Scientist: This site sets acidic side chains right beside hydrophobic ones on a mostly helical surface, so a binder has to cover greasy patches without leaving buried charges unpaired. The target is an HTH merR-type domain-containing protein from Lactobacillaceae, and the binder is a nanobody.

The target sequence: MKIDAVAKQFNISTATIRYYEREGLLGPVKRVNSIRQFESTDLDRIDFILCVKECGMTLGQIKYFLAIYQKGDDTIGERLTILQDQLVQSEEKVKQLKRSMQHLKTKIEDVKQLQVK

The starting nanobody: EVQLVESGGGVVQPGGSLRLSCAASGFTSSDYNMYWYRQAAGIERELIAYILSRGGYDYVDSVKGRFTISRDNSENTMYLQMNSLRAEDTGLYYCARGVGFFFASSVPVSAFKHWGQGTLVTVSS

Modelled complex:
Amino acid sequence: MKIDAVAKQFNISTATIRYYEREGLLGPVKRVNSIRQFESTDLDRIDFILCVKECGMTLGQIKYFLAIYQKGDDTIGERLTILQDQLVQSEEKVKQLKRSMQHLKTKIEDVKQLQVK
Amino acid sequence: EVQLVESGGGVVQPGGSLRLSCAASGFTSSDYNMYWYRQAAGIERELIAYILSRGGYDYVDSVKGRFTISRDNSENTMYLQMNSLRAEDTGLYYCARGVGFFFASSVPVSAFKHWGQGTLVTVSS
């Protein structure tokens, strides 16, 4: 599969895909006649990168997770810890956002009181 | 509870078309990699197509250009549009929910914990 088709499937730019290859998140993509040919394992890796990046993992964390994943079942415990820690961090961000929303609701009510006759 | 229900199978002539559905309940299907498998009589289940949680999809070579996988998140349902059907496409078609952190092309059949009951497709003259 060529880079343009991959970009369309994931709704990301070709520049993003090249960036992932350059940063080592996506292994060197096979080339046939100097054209990148994406295989199913490349699609799997792009999908994973997008999933965990959305969850707030940094590029360094993603690279580390992928490296220990390749070592097999001996790293299941460490991989679980990484994901659990990310969940805790995400839960903390949700709590902070909820507090900010409460402050905003208070400000909205204050402004509404200025409108009351 | 997690459930997958396939539908849309039937008897069709060679060259015909069918659209299979995999209705998901108890989870959000777009949060998971989702799979279509086929089982002919006396043969192990074989991967046909999959759709990744972030939108990537692929097919085995024997169905490329004939089959189209898609997902409707508002209906929590995955589809397999099957065109130009052949006798070798006859079999019981299953959908499956992806498991843990496995790459989609490397998930062994024994690792899947959630399958539908299957829908039968028969291609005969």

Colleague: The structures and every shift in binding come from computation, not measurement. Numbering runs sequentially along each chain, with no antibody scheme. The starting nanobody, our first working design, meets the target through CDR2 and CDR3.

Scientist: In CDR2, Y57 rests against target Q9 and shares a backbone hydrogen bond with it. What does Y57->I do?

Colleague: It comes out behind in the prediction. No reliable pose emerges, so I can only suggest that a flat ring covers Q9 better than a branched chain.

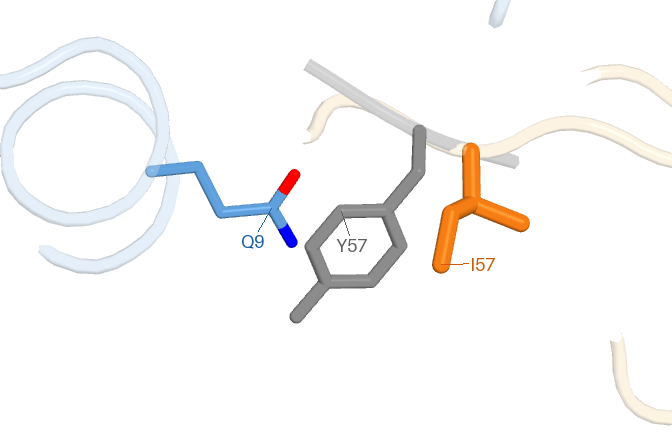
Y57->I beside target Q9, with the old side chain gray, the new one orange and target residues blue. Here and below, any dashes link polar atoms that lie close in one sampled model; the discussion ignores those that don't recur across predictions.

Scientist: Binder R54 lies against target F10, D47, L50 and C51, with a backbone hydrogen bond to D47 and a salt bridge to target E54. What about R54->Y?

Colleague: The prediction puts it behind. Its placement is uncertain, but tyrosine has no positive charge to offer the glutamate, which is a plausible cost.

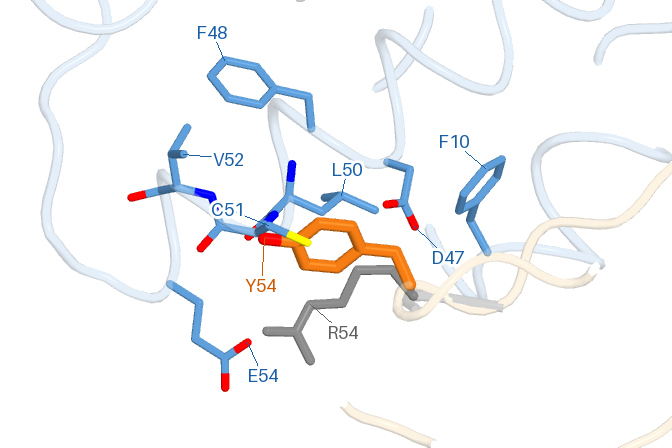
R54->Y laid onto the earlier pose, near target F10, D47, L50, C51 and E54.

Scientist: L52 in CDR2 touches target F10, L43 and D47. How does L52->I fare?

Colleague: It falls behind, without a dependable pose. The two residues are the same size, so branching closer to the backbone may be what fits this patch poorly.

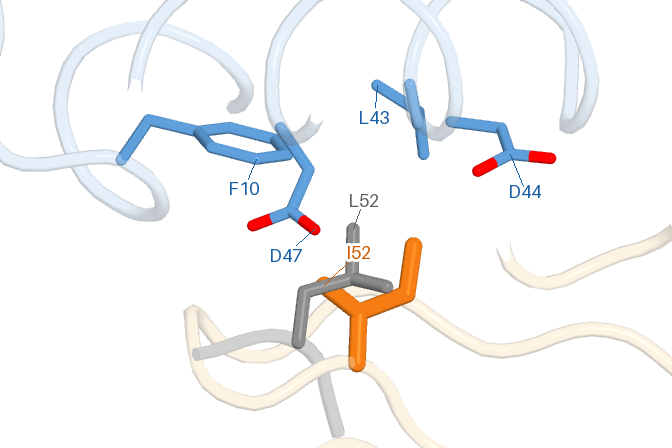
L52->I among target F10, L43, D44 and D47.

Scientist: Its neighbour S53 hydrogen-bonds to target D47. What happens with S53->W?

Colleague: That substitution trails the working design. The binding geometry is unresolved, though a bulky indole probably cannot fit where a small hydroxyl meets the aspartate.

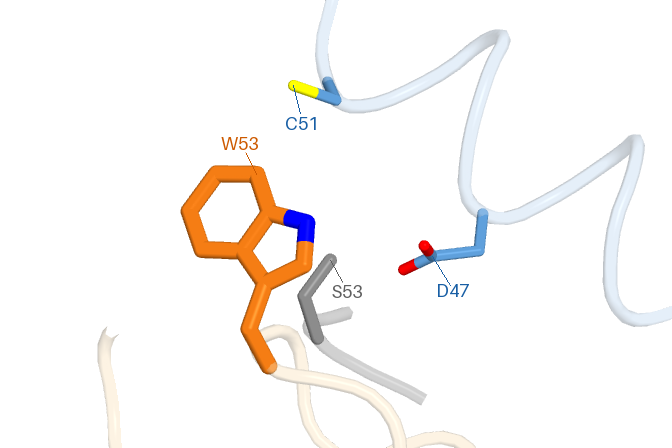
S53->W near target D47 and C51.

Scientist: In CDR3, F103 sits against target D44 and Y69. And F103->W?

Colleague: The two come out level, so phenylalanine stays. Tryptophan keeps both contacts and also reaches target R45, with no predicted benefit.

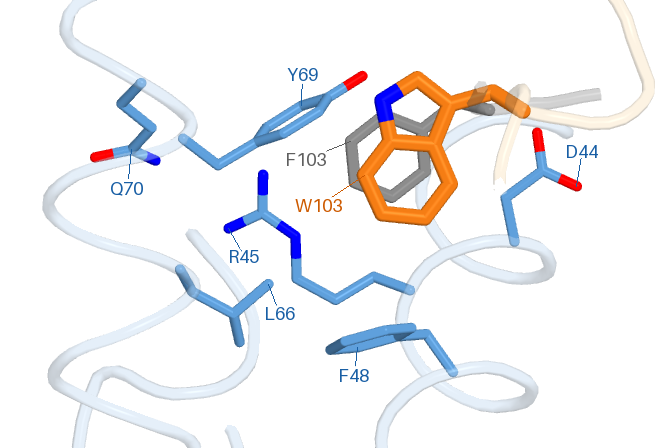
F103->W with target D44, R45, F48, L66 and Y69.

Scientist: Back at binder R54, with its packing around target F10 and its salt bridge, what does R54->F give?

Colleague: It lands behind, and no pose can be trusted. Both aromatic replacements lose ground, which suggests that a ring cannot stand in for a flexible chain with a positive tip.

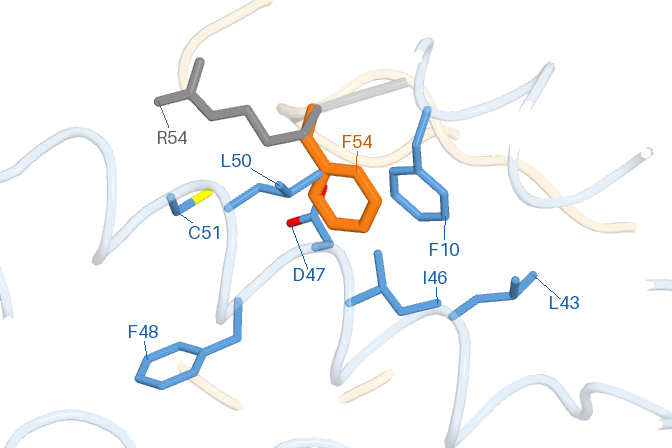
R54->F laid onto the earlier pose, near target F10, D47, L50 and C51.

Scientist: Suppose the ring touching target D44 and Y69 becomes aliphatic, with F103->L?

Colleague: That comes out ahead in the prediction and becomes the working design. L103 makes a backbone hydrogen bond to target D44, and binder S53 gains one to target D47. The smaller side chain may let the loops settle closer to those aspartates.

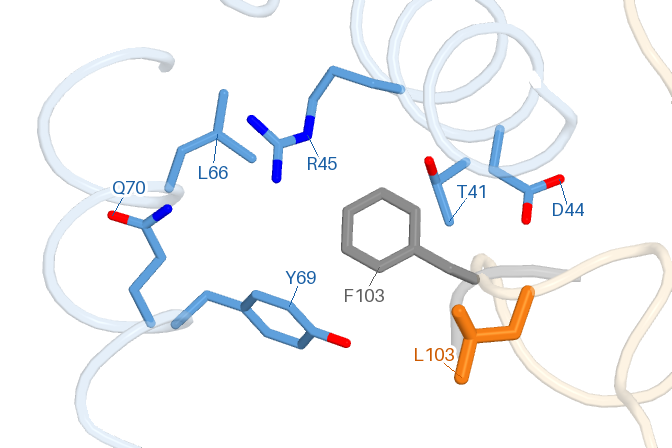
F103->L with target D44, R45, L66 and Y69.

Scientist: Binder S53 now holds target D47 through both side chain and backbone. How about S53->R?

Colleague: It drops far behind, with no clear binding mode. Arginine might seem a natural partner for aspartate, but as with tryptophan, there is probably too little room.

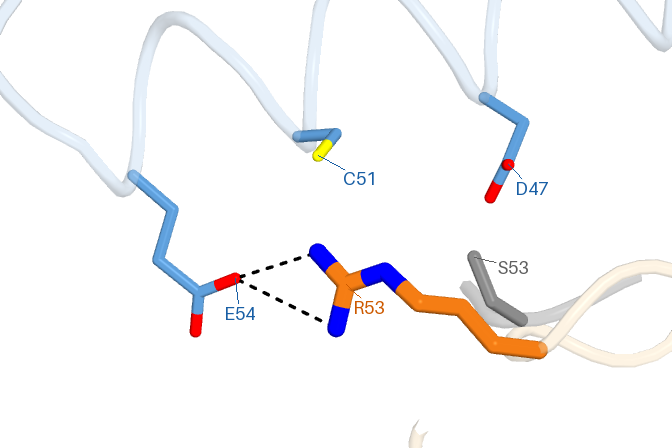
S53->R near target D47, C51 and E54.

Scientist: This step combines S29->I, F102->G and S105->F. S29 in CDR1 has no lasting target contact, while in CDR3, F102 touches target Y69 and S105 hydrogen-bonds to target S40. What is the result?

Colleague: The set comes out far ahead, and all three are carried forward. I29 still makes no stable contact. G102 forms a backbone hydrogen bond to target D47, and F105 covers target S40 and D44, with a backbone bond to the latter. Binder Y50 gains packing against S40, and binder F101 against target C51 and V52, while S53 loses its side-chain bond. Glycine may let the backbone approach while phenylalanine adds buried surface, but no single substitution can take the credit.

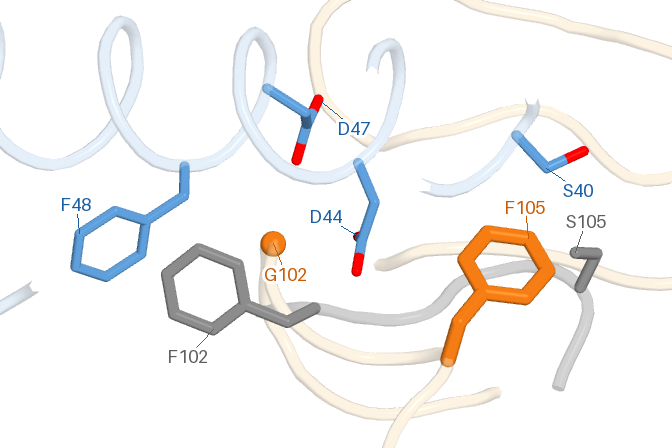
F102->G and S105->F, with the old binder laid onto the new pose, near target S40, D44, D47 and F48.

Scientist: That leaves binder S53 with only its backbone bond to target D47. What of S53->G?

Colleague: The prediction places it behind. Glycine only grazes D47, and binder S106 loses a hydrogen bond to target Y69. Serine may be small enough to fit while keeping the loop steadier than glycine does.

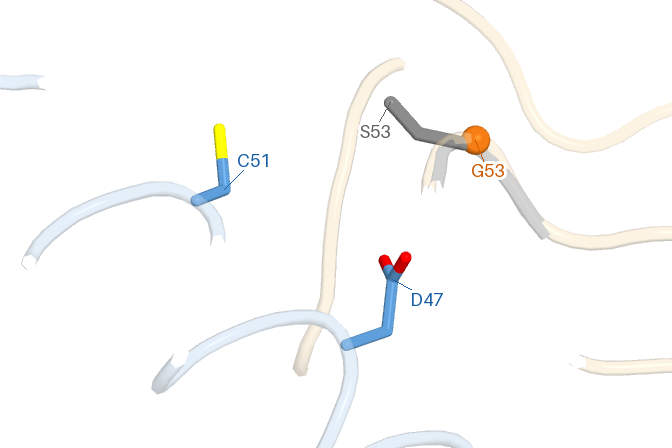
S53->G beside target D47 and C51.

Scientist: Binder Y57 still has its packing and backbone bond with target Q9. How does Y57->I do in this working design?

Colleague: Here it ends up far behind. The backbone bond survives but the packing goes, which points to the tyrosine side chain as the useful part.

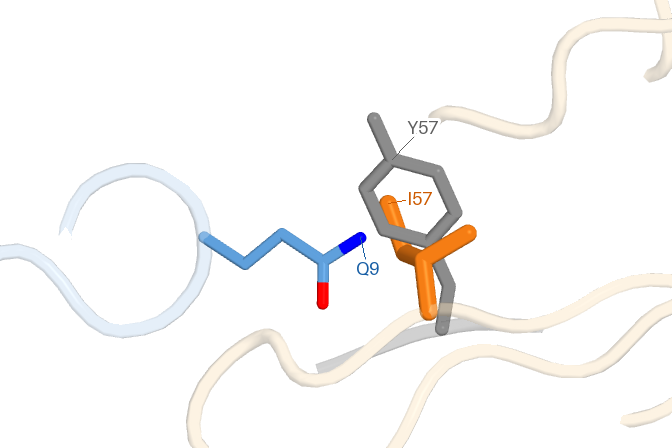
Y57->I next to target Q9.

Scientist: And Y57->K, at that same contact with target Q9?

Colleague: Far behind as well. Lysine likewise keeps only the backbone bond. Neither a branched chain nor a long charged one seems to replace the ring's flat face.

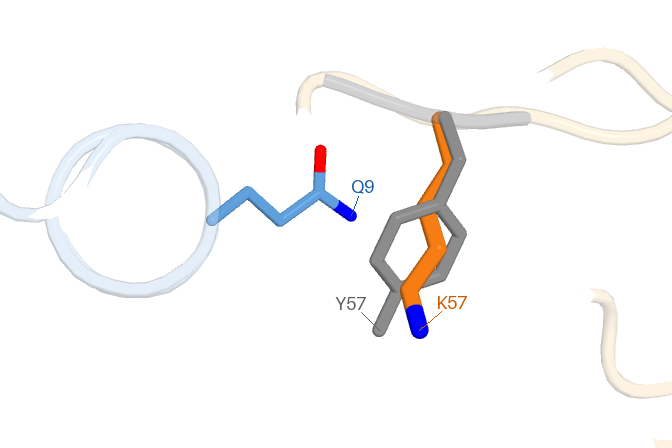
Y57->K next to target Q9.

Scientist: Y50 in CDR2 leans on target S40 and hydrogen-bonds to it. What follows from Y50->T?

Colleague: The variant falls far behind in the prediction. Threonine makes no sustained contact, probably because it is too short. Although binder L52 gains contact with target F10, CDR3 suffers: G102 loses its bond to target D47, L103 its packing on target F48, and S106 its bond to target Y69. The tyrosine may therefore help position both loops.

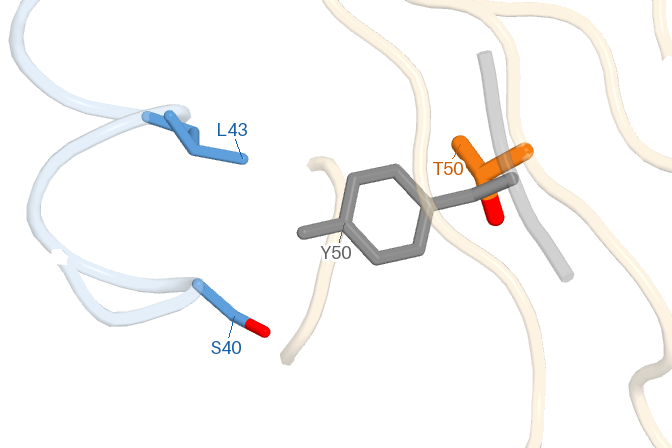
Y50->T near target S40 and L43.

Scientist: A104 in CDR3 has a backbone hydrogen bond to target D44. Where does A104->Q land?

Colleague: Ahead, and it joins the working design. The backbone bond remains, and binder F105 gains contact with target T41. Binder Y50 loses its packing on target S40, as does F101 on target F48 and V52. Glutamine adds no contact of its own, so the contacts do not clearly explain the gain.

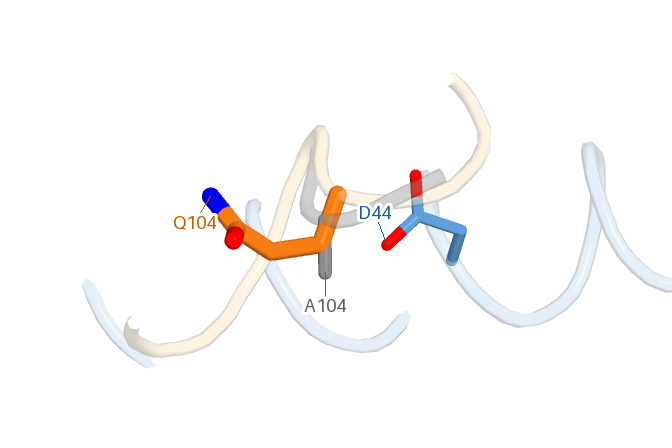
A104->Q beside target D44.

Scientist: With Q104 now making that bond to target D44, what about Q104->I?

Colleague: That puts the design far behind. The bond persists and binder Y50 regains its packing on target S40, so again the contacts offer no explanation. Perhaps branching next to the backbone, which alanine and glutamine both lack, strains the loop.

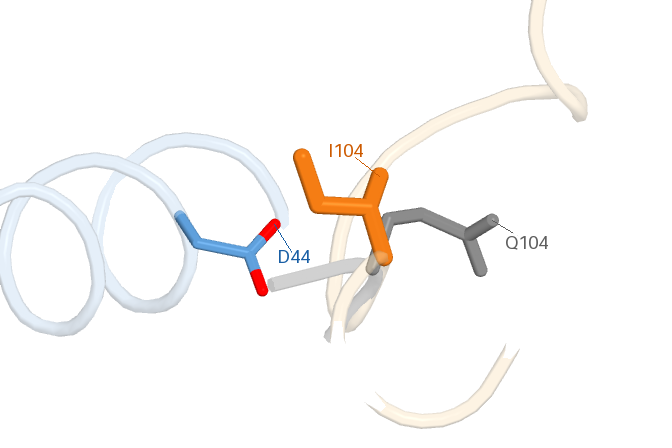
Q104->I beside target D44.

Scientist: Now take Y50->W, G56->N and G102->A together. Y50 hydrogen-bonds to target S40, G56 in CDR2 brushes target Q9 and F10, and G102 has its backbone bond to target D47. How do they fare?

Colleague: They come out far behind, with no credible pose. Each adds bulk, and glycines often occupy tight spaces or unusual backbone angles. Crowding is plausible, but the blame cannot be assigned to one substitution.

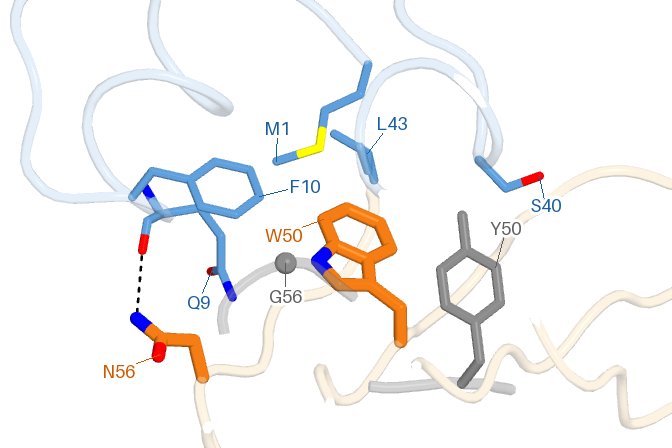
Y50->W and G56->N near target M1, Q9, F10, S40 and L43.

Scientist: Another step joins N33->S, R54->K and F105->W. N33 in CDR1 skims target D44 and D47, R54 has its packing, backbone bond and salt bridge, and F105 covers target S40, T41 and D44. What happens?

Colleague: The combination is behind in the prediction. Lysine keeps all of arginine's contacts, S33 skims only D47, and W105 keeps T41 and D44 but loses S40. Binder Y50 and F101 regain packing on target S40 and F48 respectively, while L103 loses target L66. These mixed shifts single out no cause.

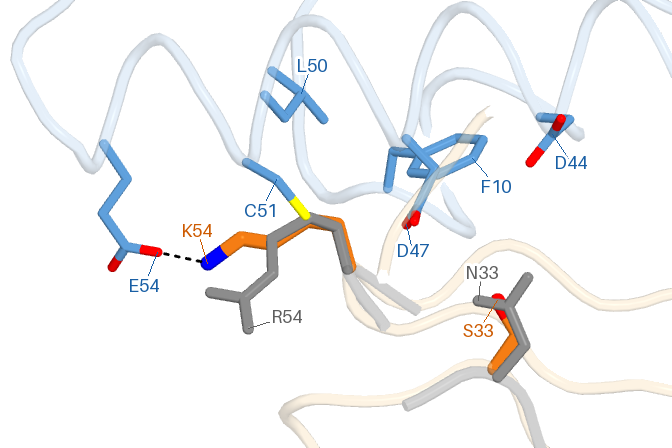
R54->K and N33->S with target F10, D44, D47, L50, C51 and E54.

Scientist: What about F105->L alone, where the ring covers target S40, T41 and D44 and the backbone bonds to D44?

Colleague: It is about even, so F105 stays. Leucine keeps the backbone bond and the packing on S40 and D44, but misses T41, and binder Y50 loses its hydrogen bond to S40. An aromatic ring appears optional here.

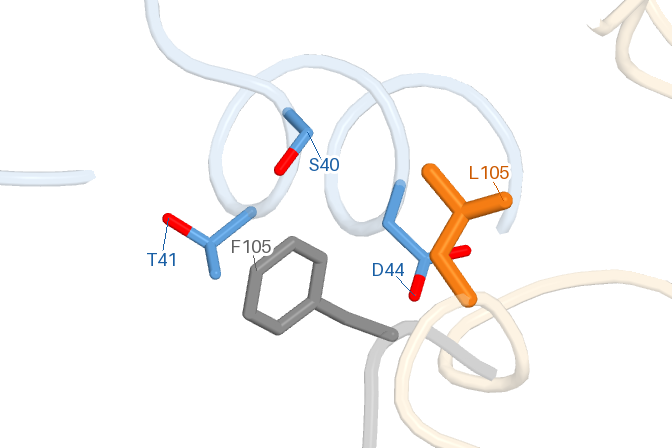
F105->L with target S40, T41 and D44.

Scientist: Which design stands highest overall?

Colleague: The one carrying S29->I, F102->G, F103->L, A104->Q and S105->F. It comes out far ahead of the start in the prediction, with a confidently modelled interface.

Its sequence: EVQLVESGGGVVQPGGSLRLSCAASGFTISDYNMYWYRQAAGIERELIAYILSRGGYDYVDSVKGRFTISRDNSENTMYLQMNSLRAEDTGLYYCARGVGFGLQFSVPVSAFKHWGQGTLVTVSS

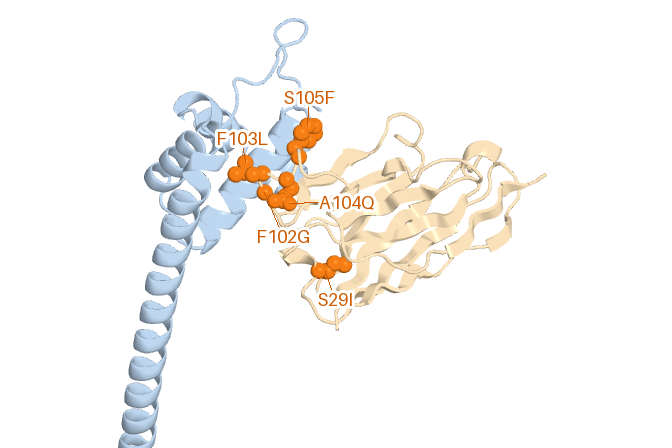
The whole final complex, with the target pale blue, the binder pale orange and side chains that differ from the start as orange spheres.

Scientist: So what does this target want from a binder?

Colleague: The predictions favor meeting its aspartates with backbone hydrogen bonds and packing side chains around them. Binder S53, R54 and G102 bond to target D47, while L103, Q104 and F105 bond to target D44.

In CDR2, they favor tyrosine at 50 to reach target S40, leucine at 52 against target L43, a small serine at 53, arginine at 54 to cross the hydrophobic patch to target E54, and tyrosine at 57 against target Q9. In CDR3, they favor leucine at 103 against target R45, F48, L66 and Y69, glutamine at 104, and phenylalanine or leucine at 105. Glycine at 102 is supported only as part of a group.

They argue against bulk or glycine at binder position 53, aromatic rings at 54, a short side chain at 50, losing the ring at 57, and isoleucine at 52 or 104.